Student: Which surface of the target, bacterial ribosome-recycling factor, does this 70-residue minibinder cover?

The target is: MIDDILKDTENRMQKSVDTIHQELAAIRTGRANPAILDSIKVEYYGSLIPLKQIANVATPDPRLLVVQVFDKSAVPAVDKAIKAADLGINPQADGNLVRLPIPPLTEERRRELVKYAHKIAEDGKIAVRNVRRDANDMLKELEKEHEISEDQSHDGMESVQKLTDKFIQEIDELFKKKEQEIMDE

The starting binder is: SMTNEERASLMVRAFAAVKSFFQNMEDPPKSREALEEIEELAKLMTPEELENLREFFRTEKEKYLERARQ

A model of the two together, with the target as the first chain:
């Protein structure tokens, strides 16, 4: 009875933390990622085709994307398509290569991303505390119905608080790790 | 005569076949199949398209040889 409440509480708190982890991971930090080019289409023989059909994309460096174009005659079209995508990147064509230096985040943008990450973390803590409230309410109702003793209810609420503290600490650690990732740009 | 879309497809297929050839150099049946496809597609190409394919082939060959030295 109490063990079921604690198990459910832990599972719900873990799910809240997993959601926060996923939301923080989705924050882009400006490192080179070939996936940013996945949606780019290039005019080739008058048809629009995916860039990846006429080029390989590599990341030889965390701040550099290199597009190796299979057909040198397509390089101007690749350059044009990347510019039109408005990625904030200035492509640099060199033979059959198009180099895409990824600019570092501005100080202002870093602060914005840290603030956003902090809000995600704080909302997660609120969710964890709501799970605590629900668990404590269940324990109080079981005590009122004489299903558990006053001592058992107290011990259960203490166990819920320990879970709460554990998962709030995990959220803090996830936030600090993301903050460090953003600031090390 | 071939449409623009058909020409784009021809060239895209040819580039993929060249990549397959060098990726499968240690598997003679697969590399031979890729080479045969390159030869068949080349028959449909203009001189300009053939030059582009030859240049790509040369680039992929250089990459393959570079890896083999390591």
């Amino acid at each position: 009875m109490i063990d079921d409440i604690l198990k459910d509480t832990e599972n719900r708190m873990q799910k809240s933390v997993d959601t926060i982890h996923q939301e923080l991971a989705a924050i882009r930090t400006g490192r080179a990622n070939p996936a940013i080019l996945d949606s780019i289409k290039v005019e080739y023989y008058g048809s629009l085709i995916p860039l990846k059909q006429i080029a390989n994309v590599a990341t030889p460096d965390p701040r550099l994307l290199v597009v190796q174009v299979f057909d040198k005659s397509a390089v101007p079209a690749v350059d044009k398509a990347i510019k039109a995508a408005d990625l904030g990147i200035n492509p640099q064509a060199d033979g059959n290569l198009v180099r895409l230096p990824i600019p570092p985040l501005t100080e202002e943008r870093r602060r914005e991303l840290v603030k956003y990450a902090h809000k995600i973390a704080e909302d997660g803590k609120i969710a964890v505390r709501n799970v605590r409230r629900d668990a404590n309410d269940m324990l109080k109702e079981l005590e009122k119905e004489h299903e558990i003793s006053e001592d058992q209810s107290h011990d259960g609420m203490e166990s819920v608080q320990k879970l709460t503290d554990k998962f709030i600490q995990e959220i803090d650690e996830l936030f600090k790790k993301k903050e460090q990732e953003i600031m090390d740009e | 005569s071939m449409t623009n879309e058909e020409r784009a497809s021809l060239m895209v297929r040819a580039f993929a076949a060249v990549k397959s050839f060098f990726q499968n150099m240690e598997d003679p049946p697969k590399s031979r199949e890729a080479l045969e496809e390159i030869e068949e597609l080349a028959k449909l190409m203009t001189p300009e398209e053939l030059e582009n394919l030859r240049e790509f082939f040369r680039t992929e060959k250089e990459k393959y040889l570079e890896r083999a030295r390591q």

Tutor: Its first and third helices cover a patch of strands, loops and a short helix, including target Tyr44, Tyr45, Phe70 and Asp71. All structures here are modeled, so every effect on binding is a prediction, not a measurement.

Student: Do the binder edits Asn52→Gln and Phe56→Val do anything to binding?

Tutor: Yes, they greatly weaken predicted binding. In helix 3, binder Asn52 hydrogen-bonds to target Asp71, and binder Phe56 rests against target Phe70. The variant has no reliable placement, so contacts cannot explain the loss.

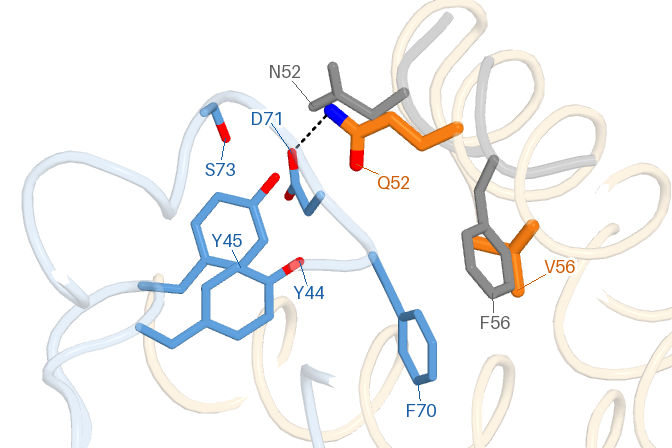
Asn52→Gln and Phe56→Val, with old side chains in gray and new in orange, near target Phe70 and Asp71 in blue. These views use one predicted model apiece and draw its polar contacts as dashes; the discussion ignores those that don't recur across predictions.

Student: Do Ala8→Phe and Glu60→Ser favour binding or disfavour it?

Tutor: They strongly disfavour it in the model, leaving the pose uncertain. Originally, Ala8 in binder helix 1 grazes target Tyr44 and Tyr45, and binder Glu60 grazes target Gln68. A ring may crowd those tyrosines.

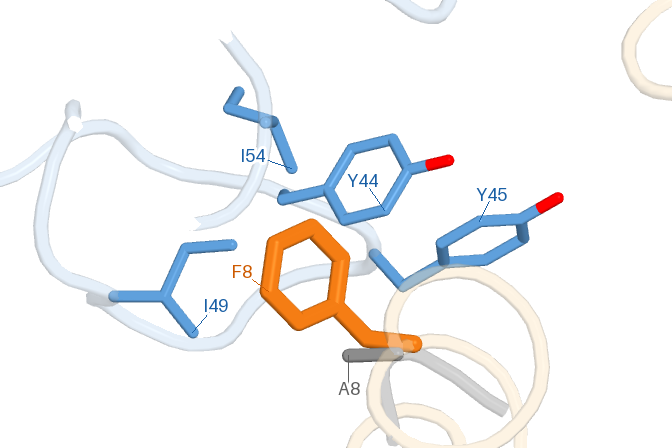
Ala8→Phe, overlaid on the earlier pose beside target Tyr44 and Tyr45.

Student: Do Lys19→Arg and Phe21→Tyr leave the target bound more firmly?

Tutor: Yes, more firmly by prediction, and this variant becomes the current lead. Binder position 19 keeps its contact with target Phe70 but loses a hydrogen bond to target Asn56. Position 21, also in helix 1, has no lasting target contact either way. The contacts leave the gain unexplained.

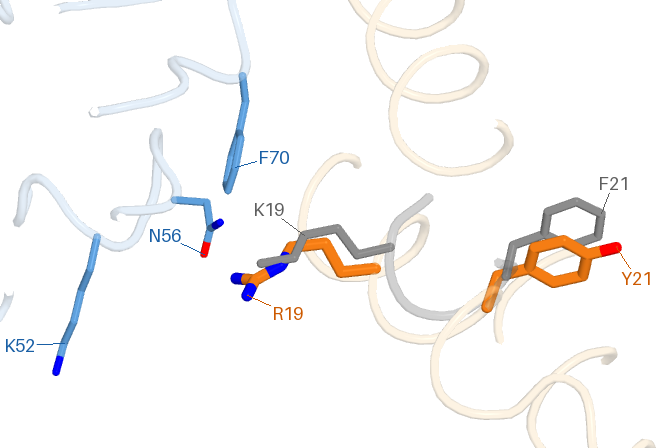
Lys19→Arg and Phe21→Tyr, with target Lys52, Asn56 and Phe70.

Student: Do Asn4→Met, Glu5→Asp and Met11→Phe affect binding at all?

Tutor: Yes, computed binding is far weaker, with no dependable pose. In the current lead's first helix, Asn4 meets target Tyr45, Glu5 brushes target Ser47, and Met11 lies against target Tyr44 and Tyr45. A rigid ring may fit there less easily than flexible methionine.

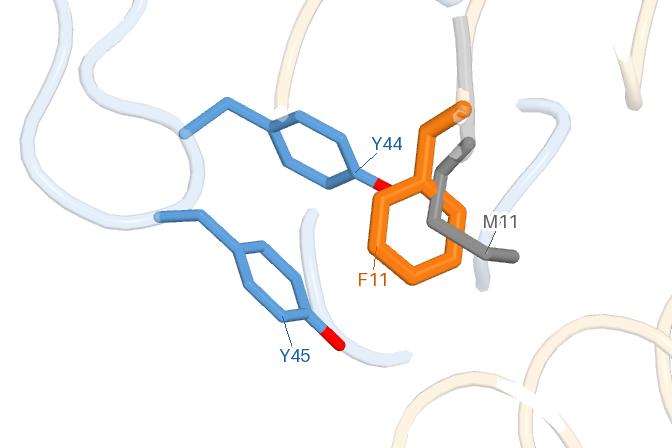
Met11→Phe beside target Tyr44 and Tyr45.

Student: Are Ala8→Lys, Glu60→Asn and Lys63→Ala favourable or unfavourable?

Tutor: Very unfavourable, the prediction says, and placement is unresolved. Alanine cannot keep binder Lys63's hydrogen bond to target Gln68, which binder Glu60 also skims. Meanwhile, a long, charged lysine may suit Ala8's place against the target tyrosines poorly.

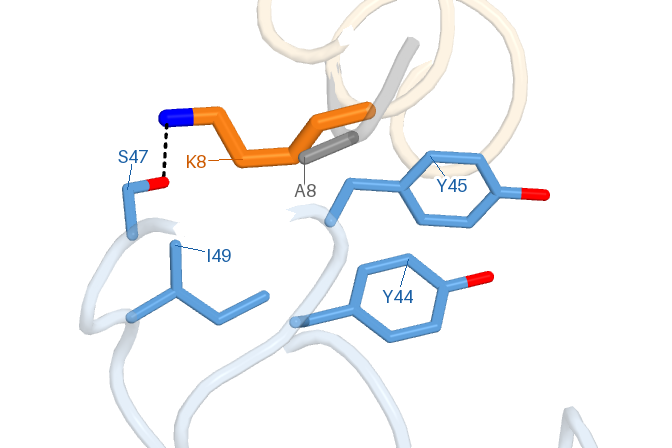
Ala8→Lys among target Tyr44, Tyr45, Ser47 and Ile49.

Student: Is the target held more firmly with Glu5→Leu, Phe15→Trp and Arg19→Tyr?

Tutor: No, the expected hold is much weaker, without a trustworthy pose. The current lead's Glu5 is peripheral, but its Phe15 nestles against target Ile54, Phe70 and Asp71, and its Arg19 shares that phenylalanine. Bulkier rings might overfill this area.

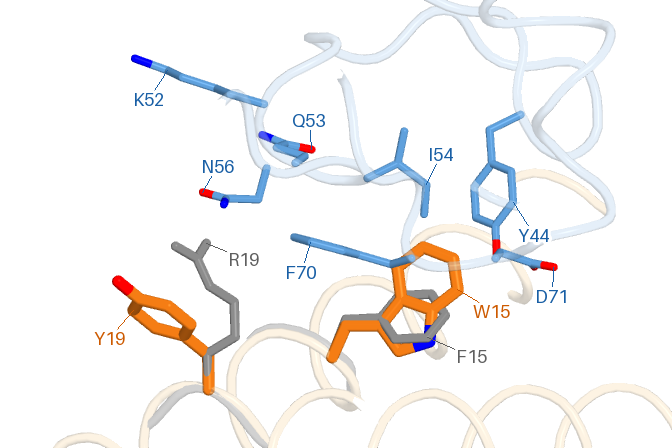
Phe15→Trp and Arg19→Tyr, overlaid on the earlier pose near target Ile54, Phe70 and Asp71.

Student: Does binding change with Asn52→Ala, Phe56→Ala and Thr59→Ile?

Tutor: Yes, it is predicted to strengthen greatly, and all three edits join the current lead. Where threonine only grazes target Gln68, isoleucine fits against target Asn56, Gln68 and Phe70. Binder Ala52 still touches target Asp71, without the hydrogen bond, and binder Ala56 still touches target Phe70.

Elsewhere, binder Val12 gains target Ile49, binder Phe15 gains target Tyr44, and binder Arg19 bonds to the backbone of target Lys52. Some contacts disappear, including binder Lys63's bond to target Gln68. Perhaps trimming two side chains while adding a hydrophobic one lets the helices settle better, but no edit earns the credit alone.

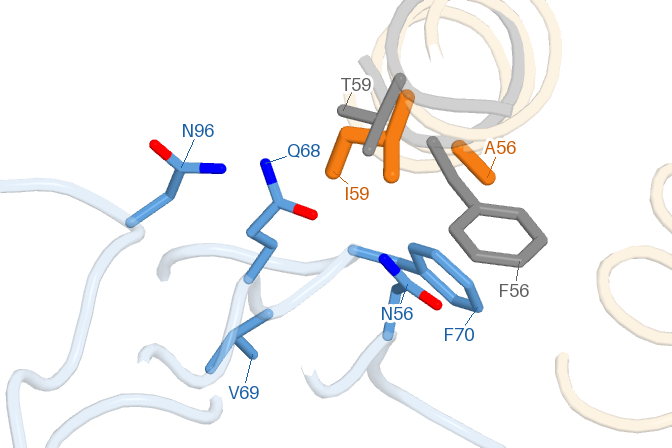
Thr59→Ile and Phe56→Ala near target Asn56, Gln68 and Phe70, with the old binder overlaid on the new pose.

Student: Do Arg19→Glu, Ala52→Tyr and Ala56→Tyr help binding or hinder it?

Tutor: They severely hinder modeled binding, and no clear pose emerges. The current lead's Arg19 hydrogen-bonds to the backbone of target Lys52 and Ala55, a donor role glutamate cannot fill. The tyrosines may also crowd target Asp71 and Phe70.

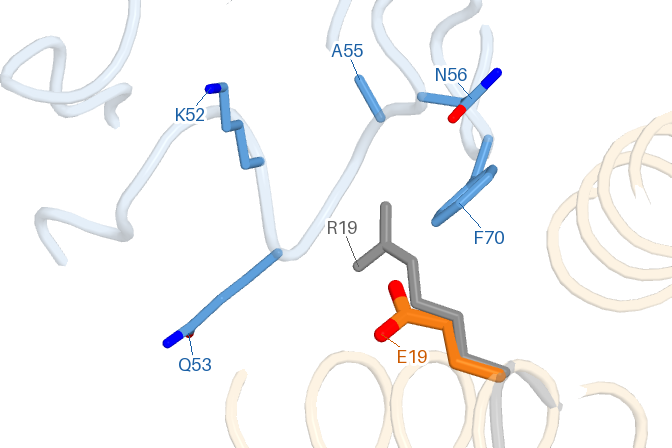
Arg19→Glu, overlaid on the earlier pose near target Lys52, Ala55 and Phe70.

Student: I'm curious whether Ala8→Val, Ala52→Val and Ile59→Pro give a firmer hold than the current lead.

Tutor: No, a far looser one is predicted. Binder Val8 meets target Tyr44, Ser47 and Ile49, and binder Val52 keeps target Asp71. However, proline gives up isoleucine's packing and may distort helix 3. Binder Asn4, Arg7 and Met11 also lose their packing against the target tyrosines, although new hydrogen bonds appear.

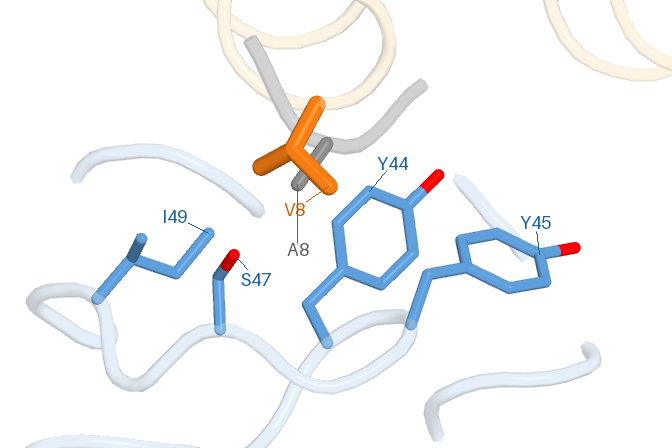
Ala8→Val with target Tyr44, Tyr45, Ser47 and Ile49.

Student: Do Arg7→Phe and Lys63→Arg make any difference?

Tutor: Yes, they weaken computed binding. Binder position 7 still lies against target Tyr45, and position 63 keeps the current lead's hydrogen bond to target Asn56 while adding packing. Binder Glu49 loses its packing against target Tyr45, which may contribute.

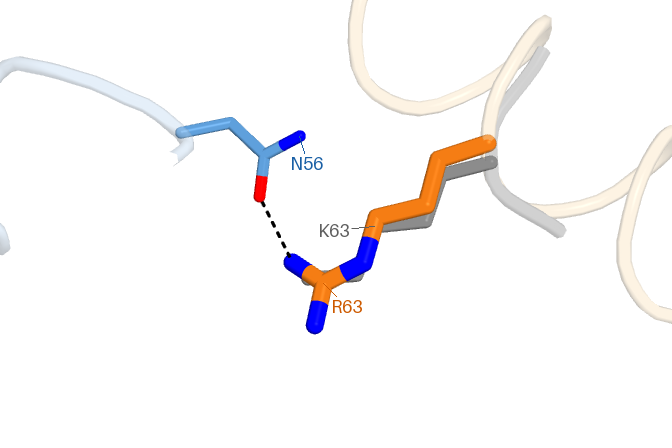
Lys63→Arg beside target Asn56.

Student: Do Arg7→Glu, Ala8→Leu and Glu49→Ile favour binding or disfavour it?

Tutor: They heavily disfavour predicted binding, and the pose is in doubt. All three positions border target Tyr45 in the current lead. Isoleucine cannot supply glutamate's hydrogen bond from helix 3, and leucine may need too much room.

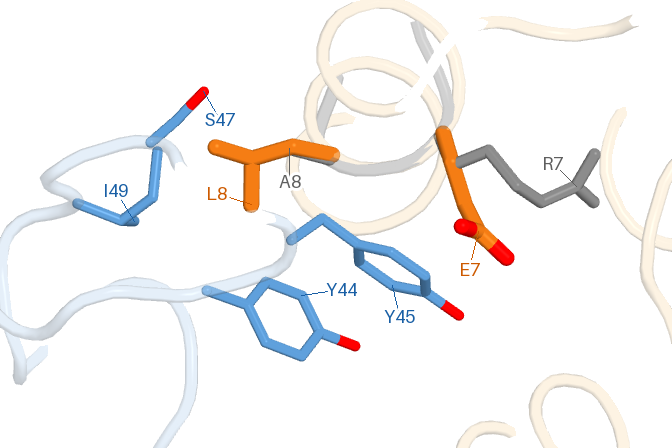
Ala8→Leu and Arg7→Glu, overlaid on the earlier pose near target Tyr44 and Tyr45.

Student: Do Asn4→Ser and Arg7→Phe tighten the hold?

Tutor: No, the modeled hold loosens. The shorter serine hardly reaches target Tyr45, which asparagine rests against, while phenylalanine keeps arginine's contact with it. Either edit could be responsible.

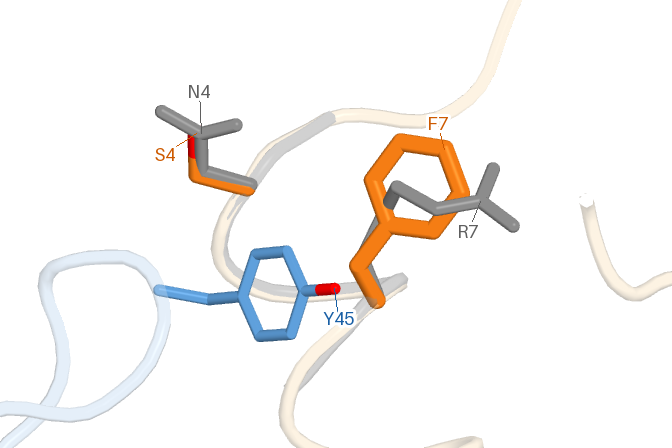
Arg7→Phe and Asn4→Ser around target Tyr45.

Student: Do Ala8→Phe and Glu49→Tyr do anything to binding?

Tutor: Yes, predicted binding drops sharply. Binder Phe8 gains packing against target Tyr44, Ser47 and Ile49, but binder Tyr49 loses the hydrogen bond to target Tyr45 and scarcely reaches it. The binder shifts, its Val12 losing target Gln53 and its Lys63 losing the bond to target Asn56. Extra local contact may come at the cost of overall fit.

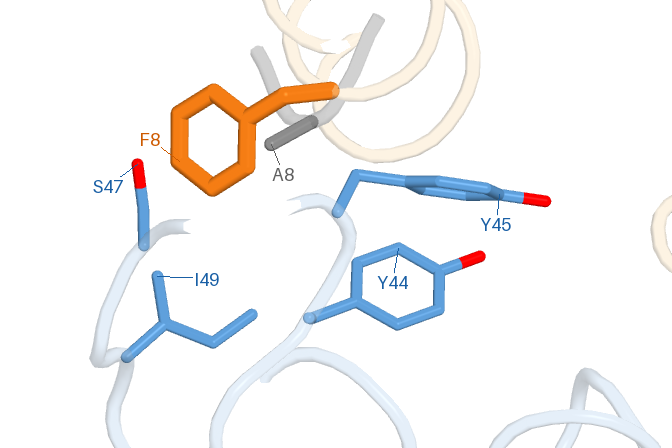
Ala8→Phe with target Tyr44, Tyr45, Ser47 and Ile49.

Student: Do Glu5→Asp and Arg19→Thr work for binding or against it?

Tutor: Against it, as computed. Binder Asp5 gains a hydrogen bond to target Ser47, but threonine loses arginine's backbone bonds and its contact with target Phe70. It is probably too short to reach.

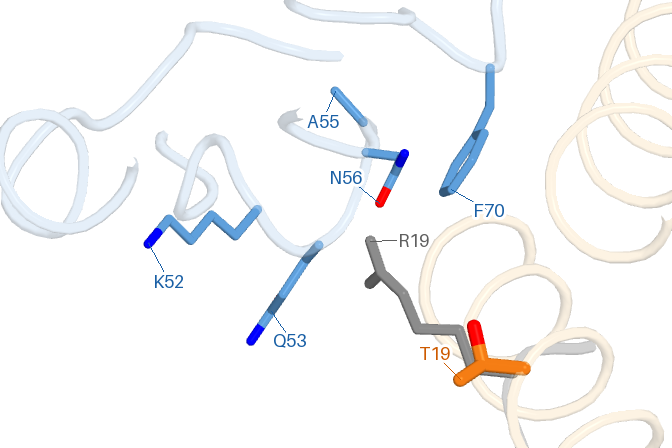
Arg19→Thr near target Lys52, Ala55 and Phe70.

Student: Is binding firmer with Met11→Ala and Glu49→Asp?

Tutor: No, it is expected to be less firm. Binder Ala11 still touches target Tyr44, but aspartate loses glutamate's hold on target Tyr45 and sits near target Asp71. The negative charges may repel, and binder Arg7's new hydrogen bond to target Tyr45 apparently cannot compensate.

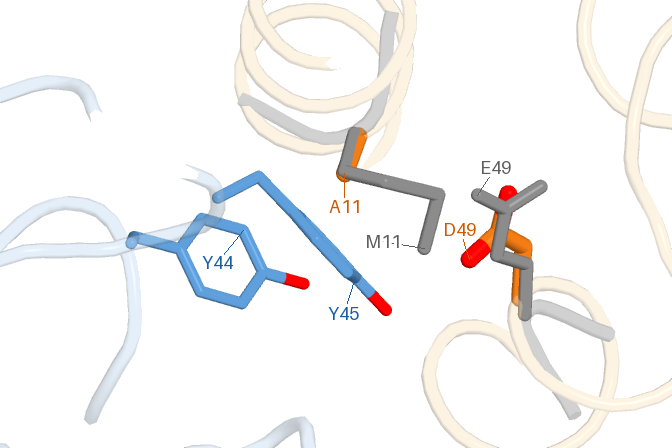
Glu49→Asp and Met11→Ala beside target Tyr44 and Tyr45.

Student: Do Arg7→Met, Ala8→Lys and Arg19→Trp alter binding?

Tutor: Yes, they weaken it greatly in the model, with no credible placement. Tryptophan is unlikely to reproduce arginine's backbone bonds, and the other edits may disturb the fit around target Tyr45.

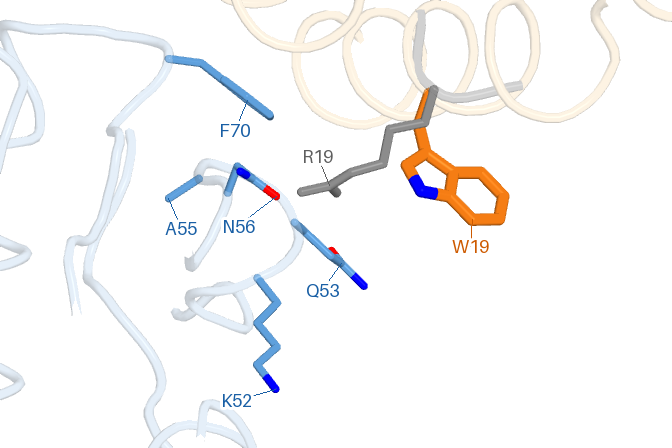
Arg19→Trp, overlaid on the earlier pose near target Lys52, Ala55 and Phe70.

Student: Is binding favoured or disfavoured by Asn4→Ala, Glu49→Tyr and Lys63→His?

Tutor: Disfavoured, by prediction. Binder Ala4 only brushes target Tyr45, while binder Tyr49 lies against it without glutamate's hydrogen bond. Histidine loses lysine's bond to target Asn56. These losses plausibly outweigh binder Glu60's new contact with target Phe70.

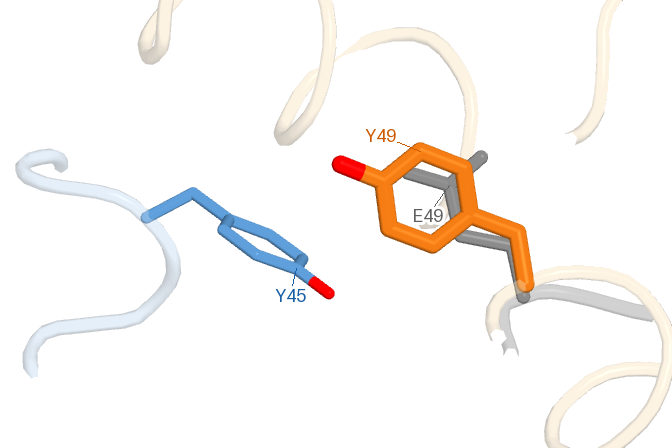
Glu49→Tyr beside target Tyr45.

Student: Which design comes out best overall?

Tutor: The one carrying Lys19→Arg, Phe21→Tyr, Asn52→Ala, Phe56→Ala and Thr59→Ile. It is predicted to bind far better than the start, with a confidently modeled interface.

Its sequence is: SMTNEERASLMVRAFAAVRSYFQNMEDPPKSREALEEIEELAKLMTPEELEALREAFRIEKEKYLERARQ

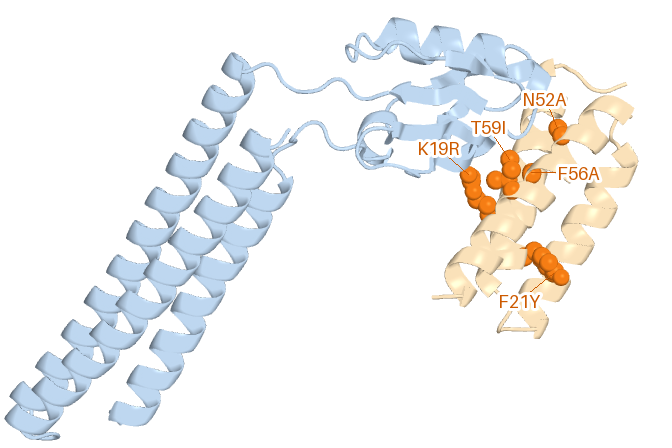
The final complex, with the target pale blue, the binder pale orange and the changed side chains as orange spheres.

Student: So what does this target want from a binder?

Tutor: Because the edits come in groups, individual preferences are inferences. Around target Tyr45, the predictions favour binder Asn4, Arg7 and a hydrogen-bonding Glu49, with a small Ala8 nearby. The binder's hydrophobic Met11, Val12 and Phe15 together cover target Tyr44, Ile49, Ile54 and Phe70. Its long donors, Arg19 and Lys63, reach the target's backbone and Asn56 side chain respectively.

On helix 3, the predictions favour alanines at 52 and 56 combined with a hydrophobic Ile59, while binder Glu55 touches target Phe70 and bonds to target Asn96. They argue against enlarging binder position 8, replacing its Arg19 or Glu49, putting phenylalanine at 7 or tyrosines at 52 and 56, and introducing proline at 59.